Side-chain swaps in a minibinder against a Celeribacter HPt domain-containing protein

The target, an HPt domain-containing protein from Celeribacter (possibly just one domain of it): MPNKSLSDAAIRQRLAEAIGRTRQNFIDDLIVKMPEIEGLQARIGACPGDRDALDRLAFLTHRMSGIAATVGFPEIGKRAGAIHDLVSSFERSDRHQTILSREIETLLDLMEDAVVDEM

The starting minibinder, 67 residues long: LSLEYVARFLRRHDEGEPPTVQSEEAIEVFEYVMNWLERNDDGLDPGEERIIDRFLAMFRSLIRALA

Predicted complex (target, then binder):
């Protein structure tokens, strides 16, 4: 017997459960992505024109930016978005590289804080 | 479900279908989208990415409306 409609309270409860599951998956994914982002940072530091590393970082930070605010990590989303924008606006300058490196360190710190806080 | 279904859902939302009906469906689509993103960790073509980005923006608005 299908139930096609739920009360507003039931809808809110189901929404909270879906967001909660996604939040947990997001945290689990942060654990996997931190070492990958650290590796990408090292590759870009050694070779600022490493297009493959830049493209991967742009992809990861864009996806992270799209999800983080929804699951309750707006600062992670903001910093990931800033990194995505920096990487996407390809420039080879010492200032751009310094800003990018600082933004990556800030993001990694926020990711670590989120993982620790959920333990 | 499919990304084409997600795109059609977004069009129906833009056309002003009742929010309560769309809320149940939106939660199901959200779960589909999250699972799809988990399976597609190596890249999206731009059209797929645009659909996902638009859906997530709409979903955040839904969350605010229900809060």

The site was a helical surface where arginines flanked largely nonpolar patches. From binder helix 2, Ile27, Phe30 and Met34 covered the target's Leu15, Ala18 and Thr22, while Glu28 and Glu31 formed salt bridges to its Arg14. The following binder loop hydrogen-bonded to target Arg56 and Arg63, and helix 3 ran from target His62 past Gly66 and Thr70 to Leu15 and Arg12.

Nothing here was measured; all structures and outcomes were predicted. Each mutant carried swaps in the binder and was compared with the reference, meaning the best design up to that point.

The first mutant, E24I+R60T, left predicted binding about the same. Binder Ile24 kept the contact with target Leu6 and added Asn3. Binder Arg60 had lain against target Thr70 and hydrogen-bonded to the Gly66 backbone; threonine bonded to Thr70 instead. The end of helix 3 lost some packing, so gains and losses may have cancelled. The starting design remained the reference.

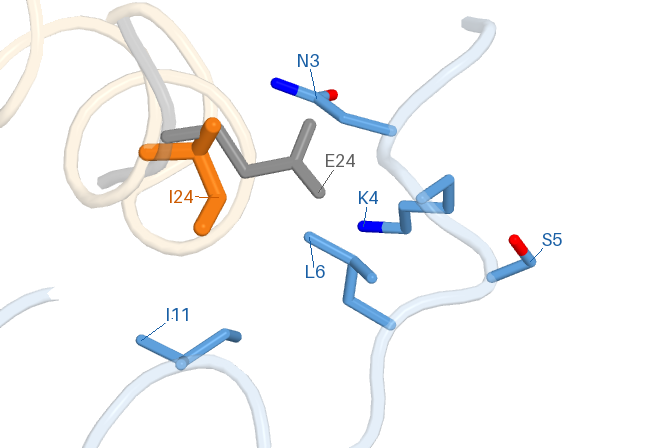
E24I near target Asn3 and Leu6, with the old side chain gray, the new one orange and target residues blue. Dashes in these pictures mark polar contacts in a single prediction; the text goes by what most predictions agree on, which may be fewer bonds.

R60V underperformed in silico. Valine rested against target Ala69 and Thr70 but gave up the hydrogen bond to Gly66, and binder Leu66 lost its bond to target Arg12 and its contact with Leu15. Since the similarly shaped threonine had been tolerated alongside E24I, a polar group at position 60 probably helped.

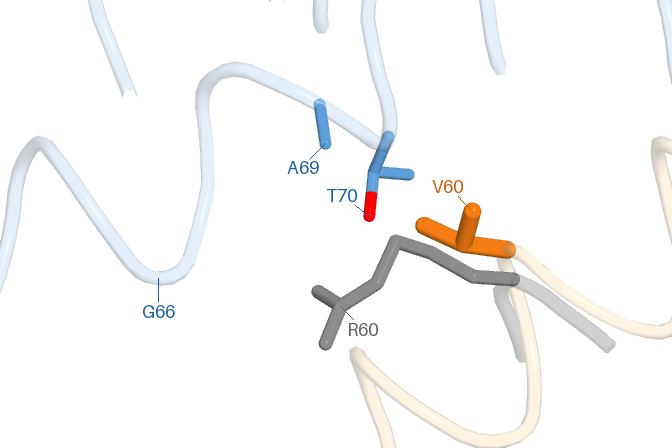
R60V beside target Gly66, Ala69 and Thr70.

D41L+F59N was predicted to weaken binding greatly. Binder Asp41 had made a backbone hydrogen bond with target Arg56, and binder Phe59 had bridged target Leu15 and Thr70. The mutant could not be placed reliably on the target. Removing a charge near arginine or an aromatic ring from a nonpolar patch could each have been responsible.

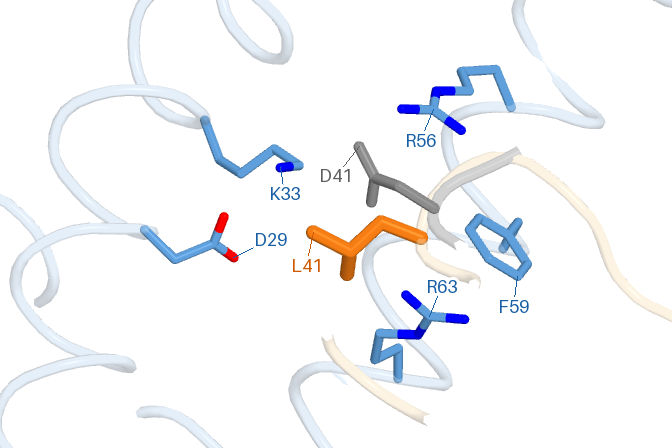
D41L, laid onto the earlier design's pose, near target Lys33, Arg56 and Arg63.

L56D also underperformed by a wide margin in silico, and its binding geometry was uncertain. Binder Leu56 had sat over target Gly66. A helical glycine leaves a shallow hollow that leucine can cover, whereas aspartate would presumably have had to shed water there without finding a charged partner.

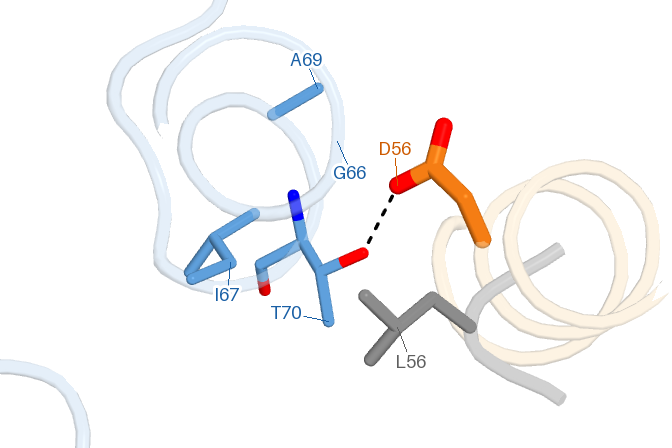
L56D facing target Gly66, Ile67 and Thr70.

Predicted binding weakened with E28Q+D53N+A67M. In the reference, binder Glu28 paired with target Arg14, binder Asp53 hydrogen-bonded to target His62, and the terminal alanine only grazed target Arg12. Neutralizing the acids may have been costly against so basic a surface, but no dependable model of the complex emerged to show this.

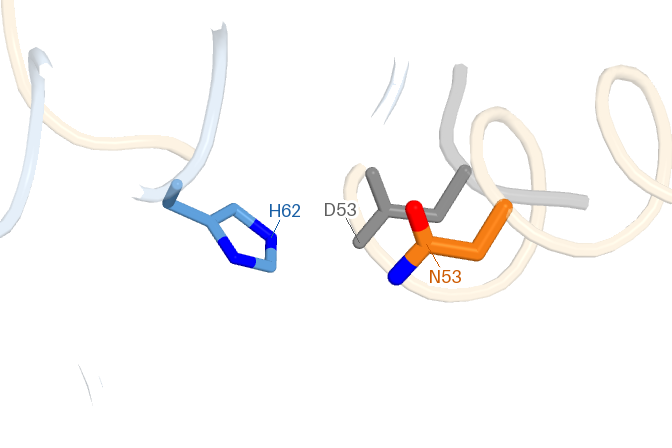
D53N next to target His62.

E28I+L66H performed on a par with the reference in silico and was not kept. Isoleucine gave up the salt bridge to target Arg14, suggesting that this pairing was not essential. Histidine left target Arg12 but lay against Ile11 and Leu15, and binder Ser23 also reached target Ile11, perhaps in compensation.

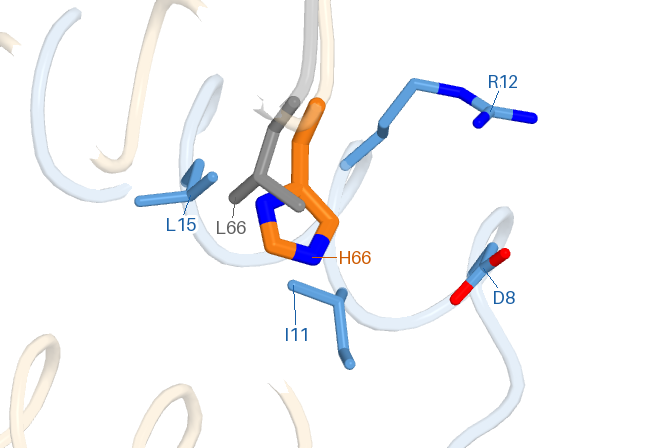
L66H among target Ile11, Arg12 and Leu15.

L62F was predicted to strengthen binding and became the reference. Binder Leu62 had made no consistent contact with the target, whereas phenylalanine reached target Leu15, and binder Ser23 gained a contact with target Ile11. The larger ring probably extended the hydrophobic cover over that leucine.

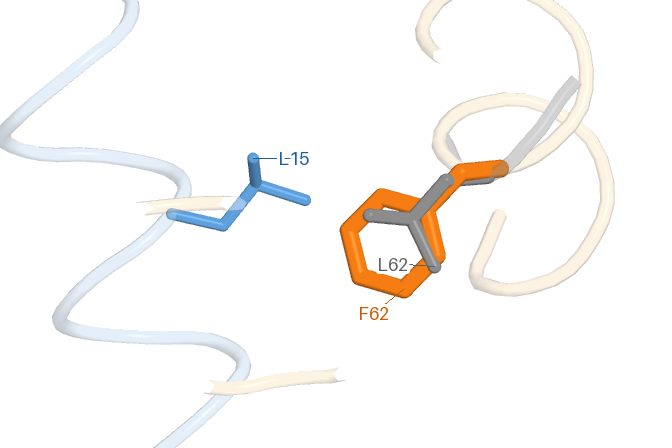
L62F and target Leu15.

D41L alone fell far short of the new reference in silico. The backbone hydrogen bond to target Arg56 disappeared, and leucine merely brushed the target's Arg56, Phe59 and Arg63. A new contact between binder Met34 and target Ile67 did not make up for it. The likeliest cause was the loss of a negative charge from an arginine-rich corner.

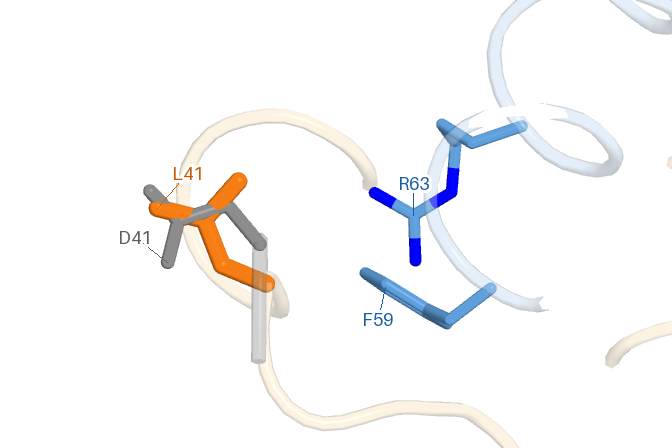
D41L beside target Phe59 and Arg63.

With D41I+E49S, predicted binding again weakened sharply. Yet binder Ile41 retained the backbone hydrogen bond to target Arg56, and binder Ser49 still bonded to target His62, though without glutamate's packing. Such small contact changes hardly explained the result. It fitted a need for the carboxylate at position 41, although E49S may have contributed.

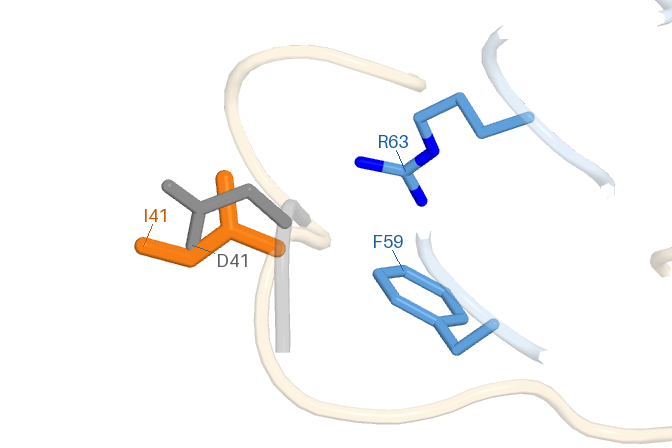
D41I beside target Phe59 and Arg63.

L66V+A67L outperformed the reference in silico, and both swaps were carried forward with L62F. Valine preserved the packing and backbone hydrogen bond at target Arg12 and also met Leu15, which binder Leu66 no longer did in the reference. At the binder's terminus, leucine settled against target Arg12 and Leu15, where alanine had scarcely reached. Together they appeared to close this end of the interface more snugly.

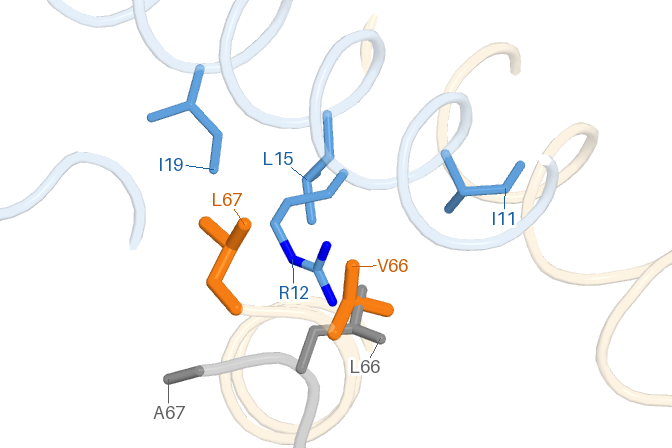
L66V+A67L against target Ile11, Arg12, Leu15 and Ile19.

F30Y+E49Q made no appreciable difference to predicted binding, so the reference stood. Tyrosine kept the ring's contacts with target Ala18, Thr22 and Thr70 and added a hydrogen bond to Thr22. Glutamine stayed against target His62 but no longer hydrogen-bonded to it, which may have offset the gain.

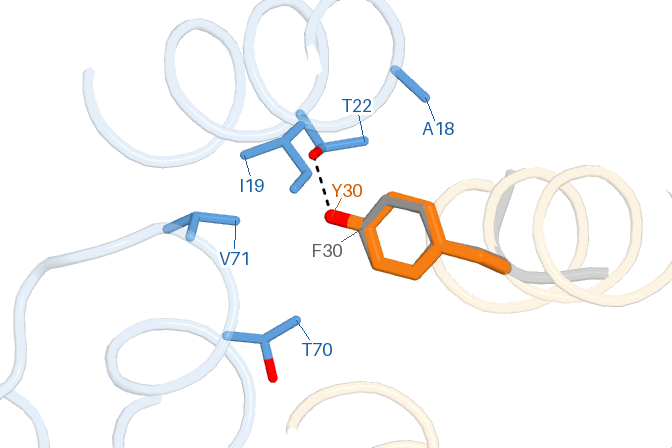
F30Y near target Ala18, Thr22 and Thr70.

The reversion V66L was predicted to weaken binding substantially. Leucine kept the backbone hydrogen bond to target Arg12 and the contact with Leu15, but neither it nor binder Leu67 now packed against that arginine. Binder Glu49 also lost its hydrogen bond to target His62. Valine therefore mattered in this background, perhaps because its compact shape seated the helix end better.

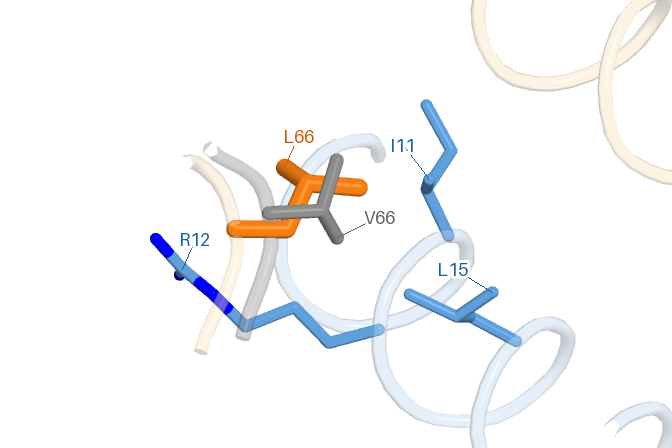
V66L among target Ile11, Arg12 and Leu15.

E38W came out level with the reference in silico and was set aside. Binder Glu38 had only skimmed target Asn25, while tryptophan spread across the target's Asn25, Phe26, Asp29 and Ile67. The hydrogen bond from binder Glu49 to target His62 was lost. The contacts did not make clear why the broader footprint brought no benefit.

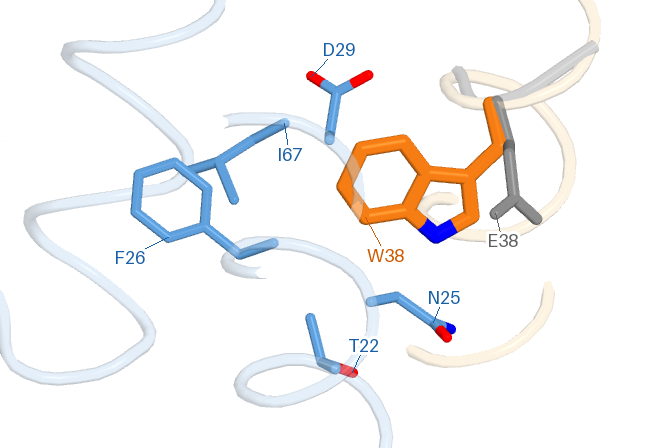
E38W by target Asn25, Phe26, Asp29 and Ile67.

R60S+I63Y underperformed severely in silico. Binder Arg60 had been hydrogen-bonding to target Thr70 and the Gly66 backbone, and binder Ile63 had nestled against target Leu15 and Ile19. The mutant had no trustworthy bound arrangement. Serine may have been too short or tyrosine too bulky, but their effects could not be separated.

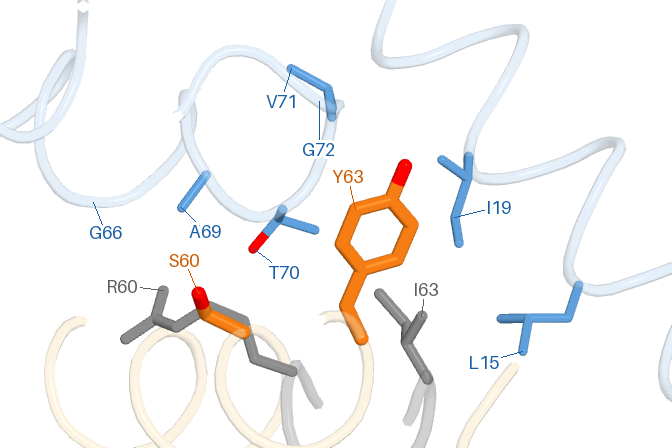
R60S+I63Y with target Leu15, Ile19, Gly66 and Thr70.

E28D+D53L+V66Y was predicted to weaken binding. Aspartate formed a salt bridge to target Arg14, which binder Glu28 by then hardly reached. Leucine replaced the hydrogen bond to target His62 with simple packing, and tyrosine shifted its packing from target Arg12 to Ile11. Binder Leu56 gained target Ile67, but hydrogen bonds from binder Asp41 to target Arg56 and from binder Arg60 to target Thr70 vanished. The polar losses plausibly outweighed the gains.

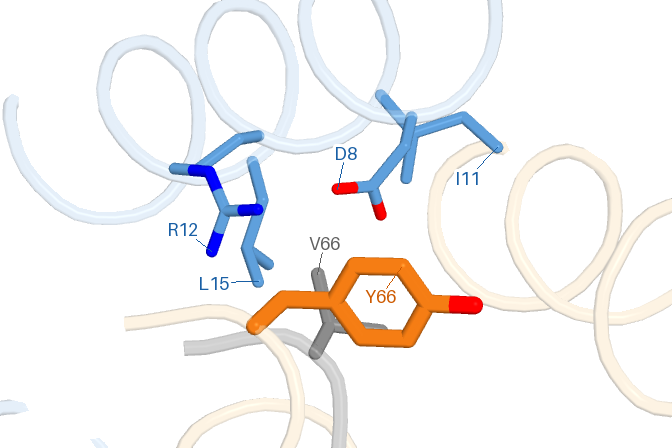
V66Y among target Ile11, Arg12 and Leu15.

Predicted binding was essentially unchanged by V29A+R39A, which was not retained. Neither binder position engaged the target consistently before or after, which probably explained the tolerance, although binder Glu49 stopped packing against target His62.

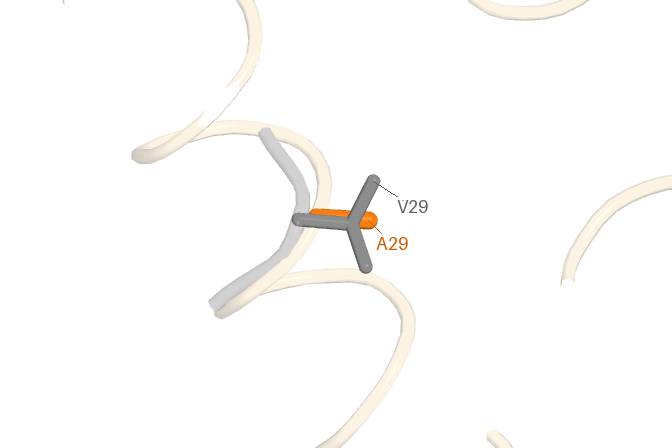
V29A, with no target residue close enough to draw.

L67Q roughly matched the reference in silico, and leucine stayed. Glutamine let go of target Arg12 and Leu15, while binder Val66 picked up target Ile11. The terminal leucine's contacts thus seemed dispensable, pointing to valine as the more important half of the earlier pair.

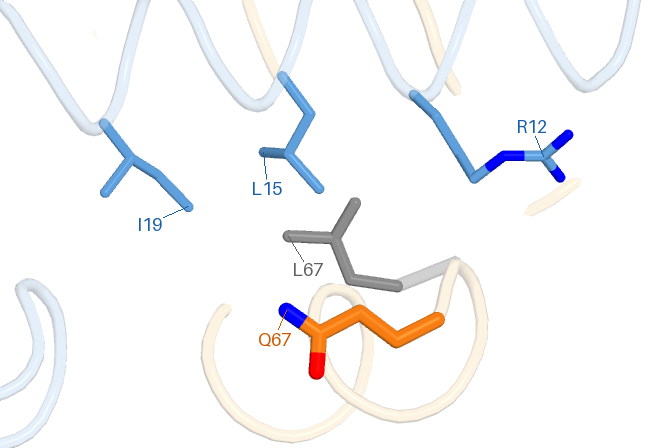
L67Q near target Arg12, Leu15 and Ile19.

E28D+N35E+W36F was predicted to strengthen binding and became the reference. Binder Asp28 again formed a salt bridge with target Arg14. Binder position 35 stayed clear of the target, and phenylalanine dropped tryptophan's glancing contact with target Arg63. Binder Glu49 disengaged from target His62. The salt bridge was the most visible gain, but E28D was never tested alone and had also appeared in an underperforming mutant, so the credit belonged to the set.

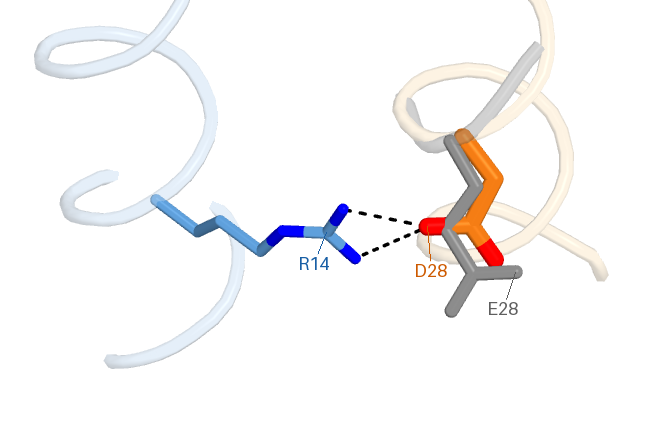
E28D facing target Arg14.

N40M+G43I+F62K underperformed heavily in silico. Methionine lost binder Asn40's backbone hydrogen bond to target Arg63, isoleucine lost glycine's faint contact with target Phe59, and lysine abandoned target Leu15. The binder's Asp41 and Asp53 also lost their hydrogen bonds to the target, and new contacts with target Ile19 and His62 did not compensate. A distorted loop, the missing aromatic ring or both could have accounted for this.

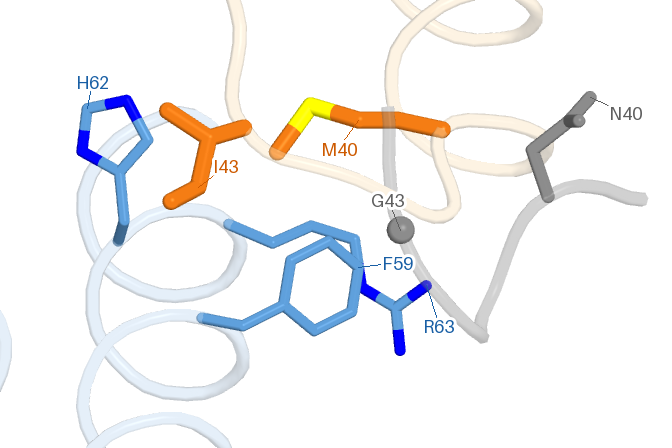
N40M+G43I near target Phe59, His62 and Arg63.

The best design overall carried E28D+N35E+W36F+L62F+L66V+A67L. It far outperformed the starting design in silico, and its interface was modelled with confidence.

Its sequence: LSLEYVARFLRRHDEGEPPTVQSEEAIDVFEYVMEFLERNDDGLDPGEERIIDRFLAMFRSFIRAVL

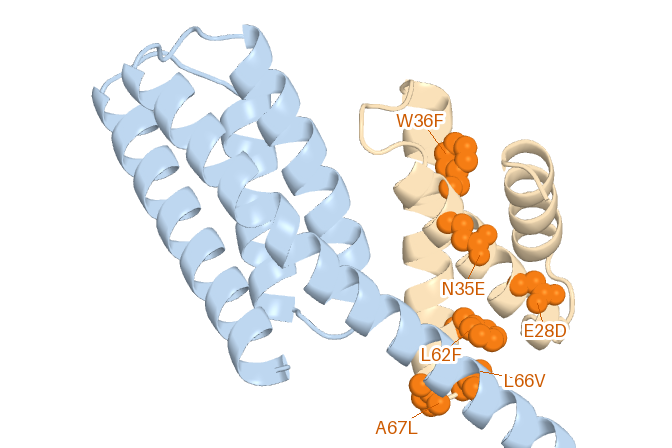
The whole final complex, with the target pale blue, the binder pale orange and side chains that differ from the start as orange spheres.

Against this target, the predictions favored a close-fitting hydrophobic cluster around its Leu15, supplied by binder Ile27, Phe59, Phe62, Ile63 and Val66. The clearest evidence was for phenylalanine at 62 and valine at 66, each preferred over leucine, while position 67 was forgiving. Mid-interface, they favored an aromatic ring at binder position 30, a nonpolar residue at 56 over target Gly66, and a hydrogen-bonding side chain such as arginine at 60.

Around that core, the predictions favored acids facing the target's basic residues. Binder Asp41 was the best supported, forming salt bridges to target Lys33, Arg56 and Arg63 in the final model. Binder Glu24, Asp28 and Glu31 gathered around target Arg14, and binder Asp53 hydrogen-bonded to target His62. The changes to avoid in the binder were a hydrophobic residue at 41, an acid at 56, valine at 60 and, once the helix end had been repacked, a larger side chain at 66. Adding contact area alone, as tryptophan did at 38, brought no predicted gain.